Researcher: The target is a c-type cytochrome from Methylococcaceae: MLRLSILFVSSMLVLGLTGNAQAADASAGAEIFAKNCNMCHSGGKNMLNPAKTLSMTDLKNNQMDSEAAIITLVTNGKPPMPAFGSTLSEEQIKNVAAYVVQQANADWK

The starting design is an 81-residue minibinder: DHEIREELDRLERLAQELAKIPDPKNPLAGAIVRSILAQVSEMRKRPLTEEDKSIIRGTARFAVEKFGKEPAARALVKKYL

Modelled complex:
């Protein structure tokens, strides 16, 4: 009886976790980037700070070459870049971060 | 540097005036202006680095290119920059 209850709870938790966990979608991120990021970051540039582009070289030099780091930056902002945590969903931010990494790996082509 | 401090002052005055323009259809522009003000406020409290000078000048170019094309903002951009 106790082992069945543990297995049932574990199965429910696993289903709950898999239902809540979504892989980032870089293709969906492209539209989010176009609407929210392209004004300053078209082609992976940085109009407000031209020395710190979204090229993979610049991302690595600034420890921004991971989706997790980009998610944190987009959520919280870093002046003069605004925060997006109140205007984009967590899923949208994950998707745009995946898009940035994908594009940086492809030299923004 | 006296010159870069004058550039920062002009940028701050522009951003303060841009923040007064209501544009509910473009909330991203308002967020950018508020973020520029936050950075300018922080820069005024300390010595400026070479990166700060690049950001000040890059931000001025951005304002000319993006806000300078908007009818409500164009006169302000020309007045301060």

How does it sit?

Modeller: All structures and outcomes here are computed, with no experimental confirmation. Binder helix 2 lies along the target's P79–P82 loop, with L28 reaching target N36 and F84. Helix 3 follows the target's M47–K52 loop and also meets target M39 and C40.

Researcher: The first round changes the binder by A38K+V64I. Is complex formation favoured or disfavoured?

Modeller: Favoured, in the prediction. In helix 2, K38 reaches target P79, which alanine did not. Position 64 in helix 3 makes no lasting contact either way. Neither change can be credited alone, but both enter the template, our best design so far.

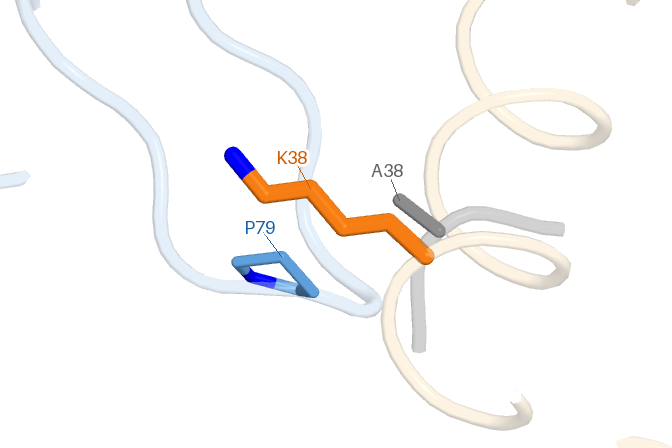
A38K beside target P79, with the old side chain gray, the new one orange and target residues blue. Each close-up shows one of several predicted models, with close polar atoms joined by dashes; the description keeps to bonds found in a majority of the models.

Researcher: What is the binding outcome of L28F+F62Y?

Modeller: A large predicted reduction, with no reliable placement of the binder. L28 rested on target N36 and F84, and F62 on target M39, C40, M47 and L48. Extra bulk or a hydroxyl may fit these sites poorly.

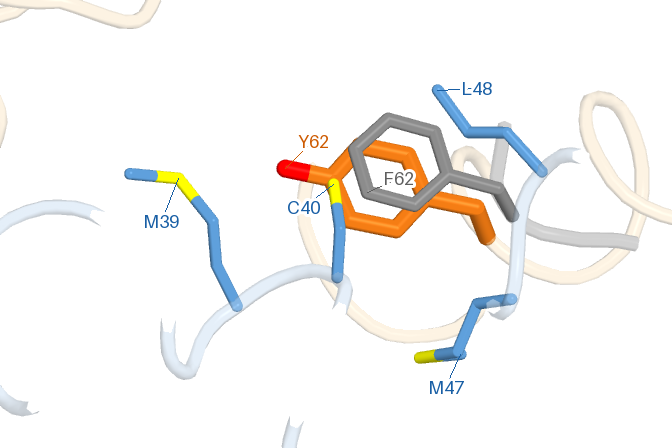
F62Y with target M39, C40, M47 and L48.

Researcher: Does S54D+F62M improve binding over the template?

Modeller: No, predicted binding declines. M62 keeps target M47 and L48 but loses M39 and C40, although binder I32 and F67 pick up M39. Position 54, which grazed the target's L48–A51 stretch, now brushes only L48. Methionine may cover this patch less well than a ring.

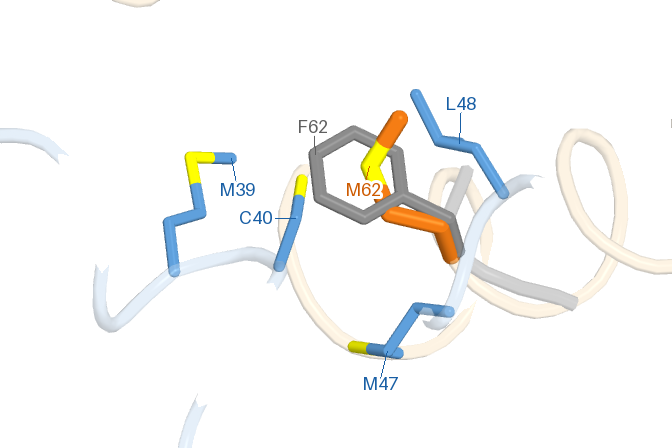
F62M with target M39, C40, M47 and L48.

Researcher: Where does I55T+G58M stand against the template?

Modeller: Far behind in predicted binding. The smaller, polar T55 gives up target N49 and P80, while M58 settles against target P50, which glycine only grazed. Binder E51 loses its hydrogen bond to target N49, and T59 leaves target L48, suggesting helix 3 sits less snugly.

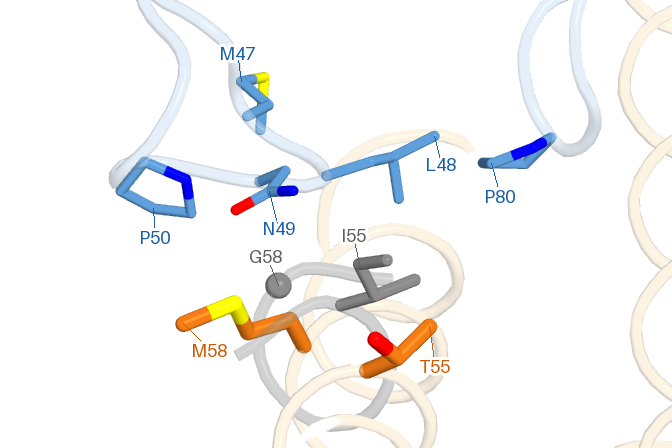
G58M and I55T with target M47–P50 and P80.

Researcher: Does I55D favour or disfavour the complex?

Modeller: It is predicted to disfavour it. Aspartate loses target P80 and only skims N49, and the same E51 and T59 contacts disappear. Isoleucine's nonpolar bulk probably bridges the two target loops and steadies its neighbours.

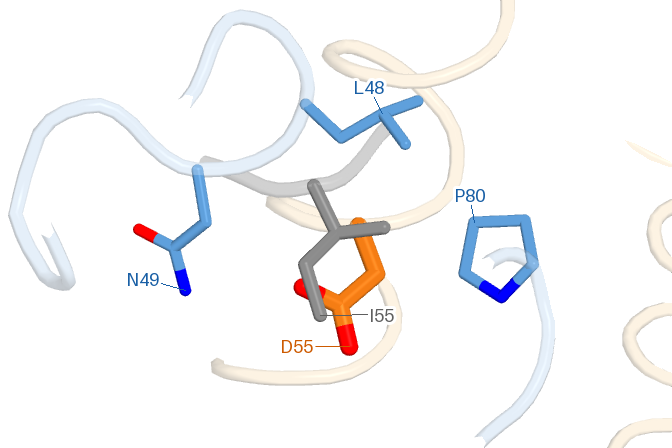
I55D with target L48, N49 and P80.

Researcher: What does E51A+I55F do to binding?

Modeller: Predicted binding falls steeply, and no convincing pose emerges. Alanine cannot make E51's hydrogen bond to target N49 or salt bridge to target K52. Phenylalanine may also be too large for isoleucine's place.

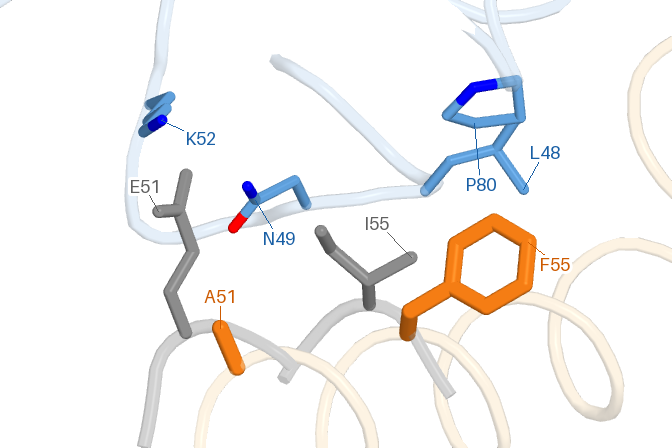
I55F and E51A with target L48, N49, K52 and P80.

Researcher: Is binding better with K38W+S54W?

Modeller: No, it is predicted to be much worse, and the binder's position is uncertain. K38 lay against target P79, while S54 skimmed the target's L48–A51 stretch. Either bulky ring could crowd the loops.

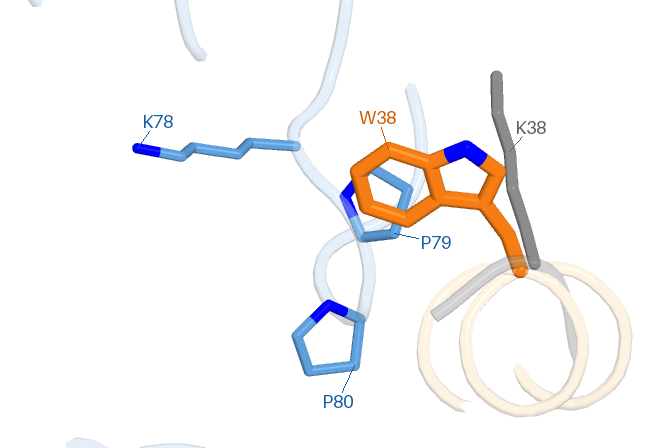
K38W overlaid on the template's pose, with target K78, P79 and P80.

Researcher: How does A29L+A60H compare with the template?

Modeller: It comes out ahead in the prediction, and both changes carry forward. L29 in helix 2 reaches target M39, beyond alanine's range, while position 60 in helix 3 has no stable contact before or after. The new hydrophobic pairing is a plausible cause, though not isolated.

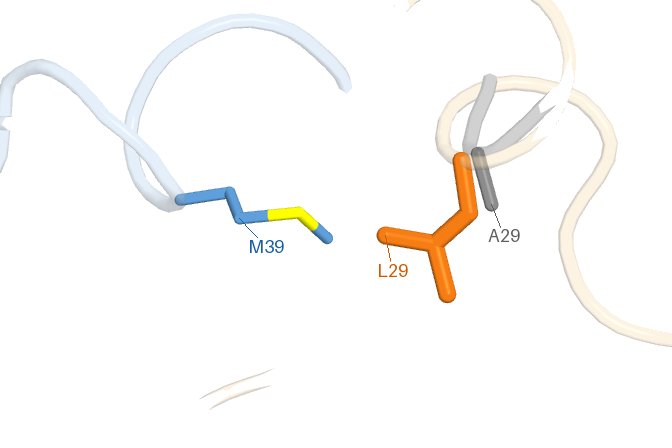
A29L beside target M39.

Researcher: Is the complex favoured by E51A alone?

Modeller: It is computed to be disfavoured. The hydrogen bond to target N49 vanishes, along with the salt bridge and packing against target K52. The acid appears to anchor helix 3. The drop is milder than with E51A+I55F on the earlier template, hinting that phenylalanine added harm.

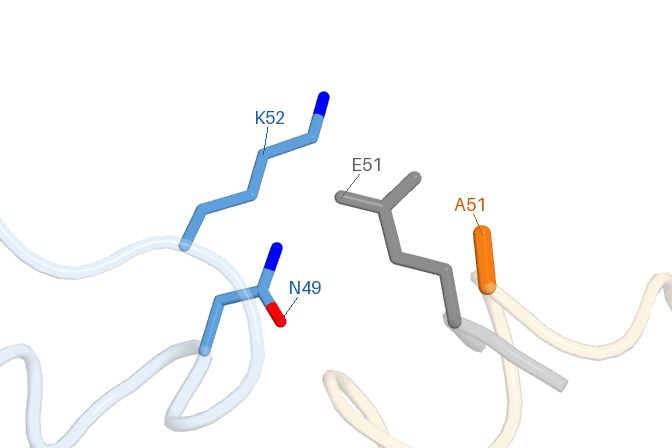
E51A with target N49 and K52.

Researcher: What is the outcome of I32F+K38I?

Modeller: A large reduction in predicted binding. F32 keeps target P82 and adds C40, L48 and P80, and I38 still meets target P79. Yet binder S35 loses its hydrogen bond to the target's M81 backbone. The ring may gain its contacts by pushing helix 2 out of place.

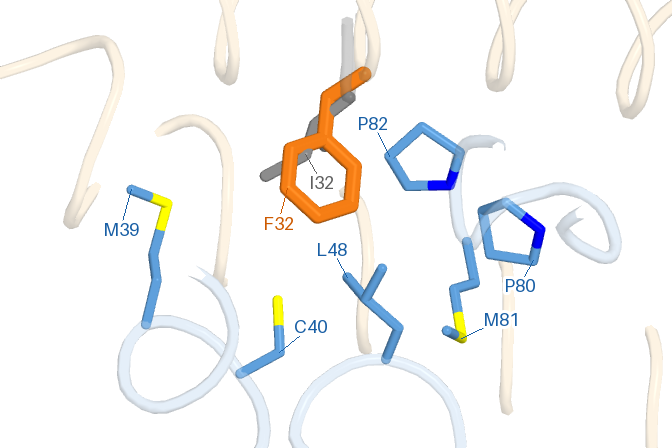
I32F with target M39, C40, L48 and P80–P82.

Researcher: Does E12Y+F67V improve binding?

Modeller: No, predicted binding is on a par, so the template stays. Neither position 12 in helix 1 nor 67 in helix 3 holds the target, before or after. L29 loses target M39 at no evident net cost, which weakens the case for that contact.

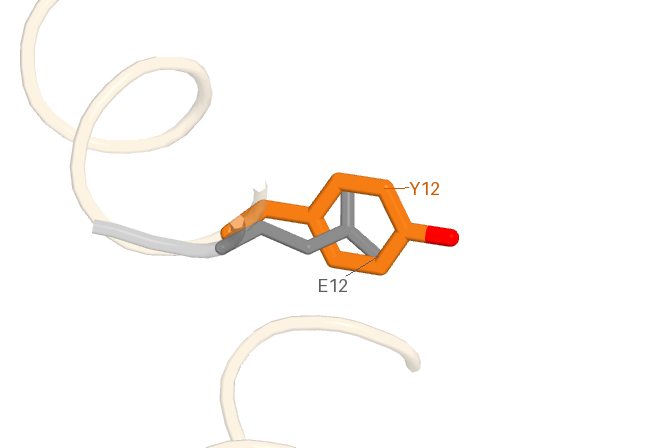
E12Y, with no target residue close enough to draw.

Researcher: Where does G58N+R61K stand?

Modeller: Level with the template in the prediction. N58 packs against target L48, and K61 loses arginine's faint touch on target M47. E51 shifts its packing from target K52 to N49, I55 leaves target P80, and E65 leaves target M47. The gains may offset the losses.

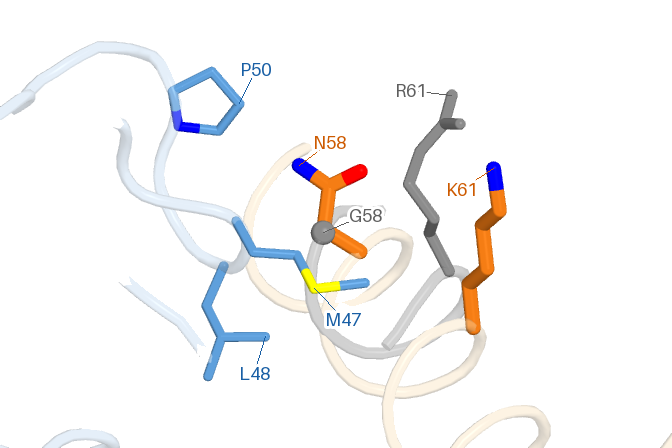
G58N and R61K with target M47, L48 and P50.

Researcher: Is complex formation favoured by I32W?

Modeller: It is strongly disfavoured in the prediction. Tryptophan trades target P82 for L48, L29 loses target M39, and S35's bond to the target's M81 backbone breaks again. As with phenylalanine, an aromatic ring seems too bulky here.

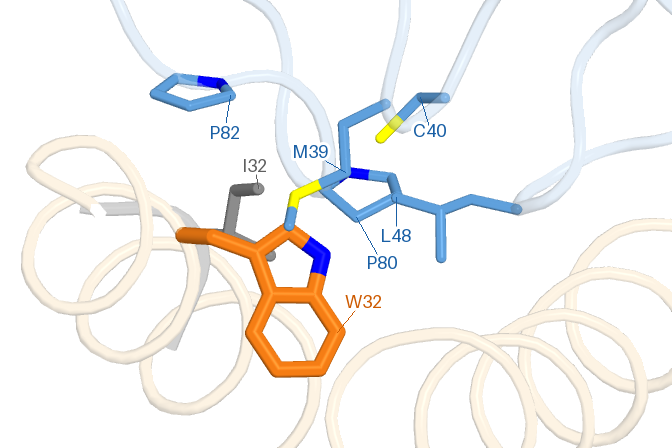
I32W with target M39, C40, L48, P80 and P82.

Researcher: What is the binding outcome of Q39A?

Modeller: A predicted improvement, which joins the template. In helix 2, alanine touches target P79 and P80 just as glutamine did, so the contacts do not explain the gain. A small nonpolar group may simply suit proline rings better than a flexible amide.

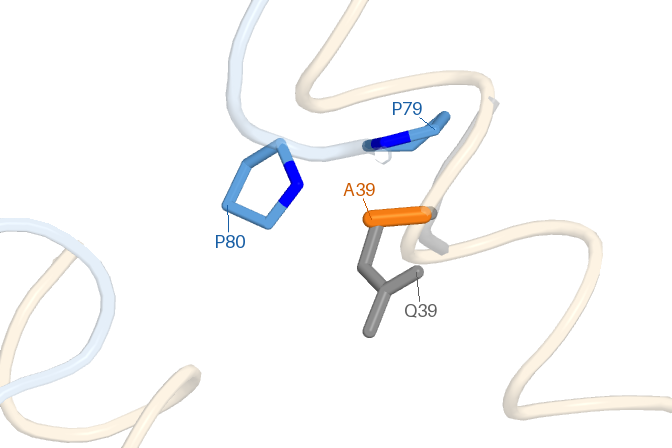
Q39A with target P79 and P80.

Researcher: Does K38A bind better than the template?

Modeller: No, it is expected to bind about equally, and K38 stays. Alanine now reaches target P79 too, so lysine's length and charge appear unnecessary in this template.

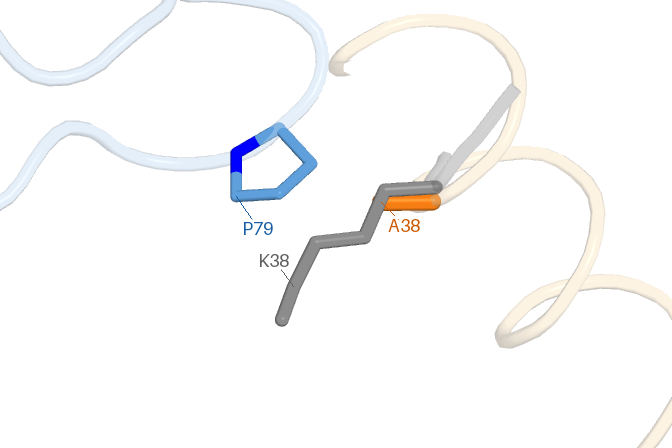
K38A beside target P79.

Researcher: Where does F62E stand?

Modeller: Far behind, by prediction. Glutamate keeps target M47 and L48 but loses M39 and C40, while binder E65 and K66 both leave target M47. A charge probably suits this hydrophobic patch badly, and methionine's similar loss of contacts suggests the ring's shape matters too.

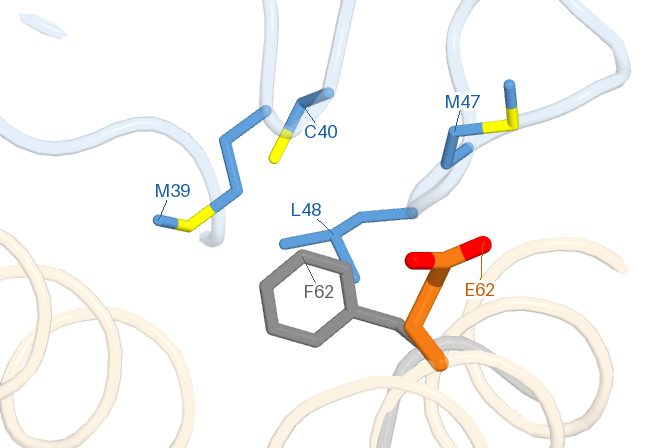
F62E with target M39, C40, M47 and L48.

Researcher: Does K66E favour or disfavour the complex?

Modeller: Neither; predicted formation is essentially unaffected, and the template stands. E66 in helix 3 keeps target M39, though it and E65 lose target M47. The sign of the charge seems to matter little here.

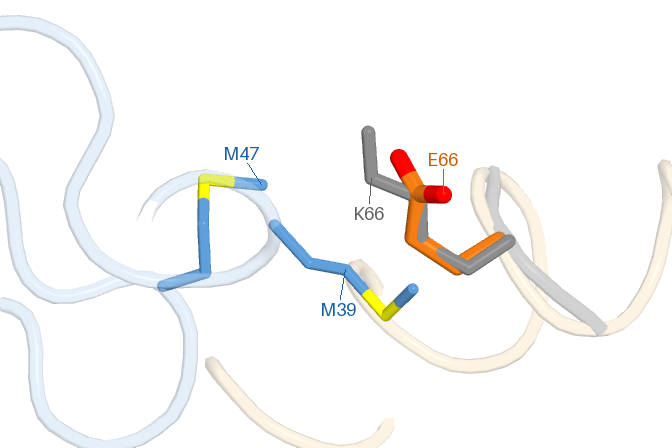
K66E with target M39 and M47.

Researcher: Which design is best overall?

Modeller: The one carrying A29L+A38K+Q39A+A60H+V64I: DHEIREELDRLERLAQELAKIPDPKNPLLGAIVRSILKAVSEMRKRPLTEEDKSIIRGTHRFAIEKFGKEPAARALVKKYL

Its predicted binding is far better than the starting design's, and its interface is modelled with confidence. It also shows a hydrogen bond from binder S54 to the target's A51 backbone.

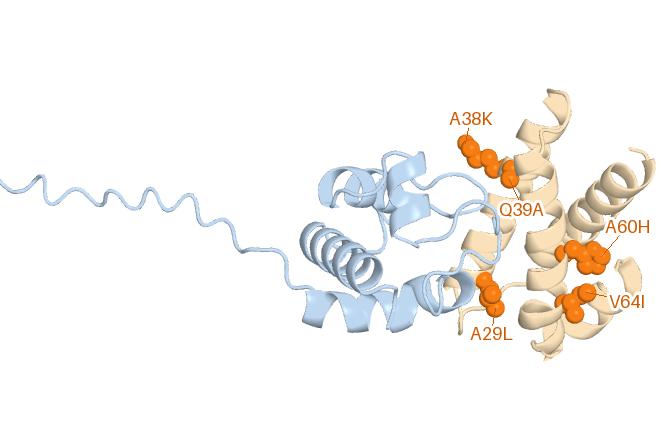
The final complex, with the target pale blue, the binder pale orange and side chains differing from the start as orange spheres.

Researcher: What does this target want from a binder?

Modeller: The predictions favour closely fitted hydrophobic side chains held by a few polar anchors. On helix 3, they favour phenylalanine at 62 against target M39, C40, M47 and L48, isoleucine at 55 between target N49 and P80, and glutamate at 51 for target N49 and K52.

On helix 2, they favour isoleucine at 32 over target P82 and alanine at 39 beside target P79 and P80. The best design also keeps S35 bonded to the target's backbone and leucines at 28 and 29, though none of these is varied alone. Position 38 accepts lysine or alanine, and 66 either charge.

The predictions argue against aromatic rings at 32, acids at 55 or 62, and removing the acid at 51. Larger rings at 28, 38, 54 and 55, and tyrosine at 62, are suspect only from paired changes. Extra contacts are no guarantee of a gain, especially when a hydrogen bond is lost alongside them.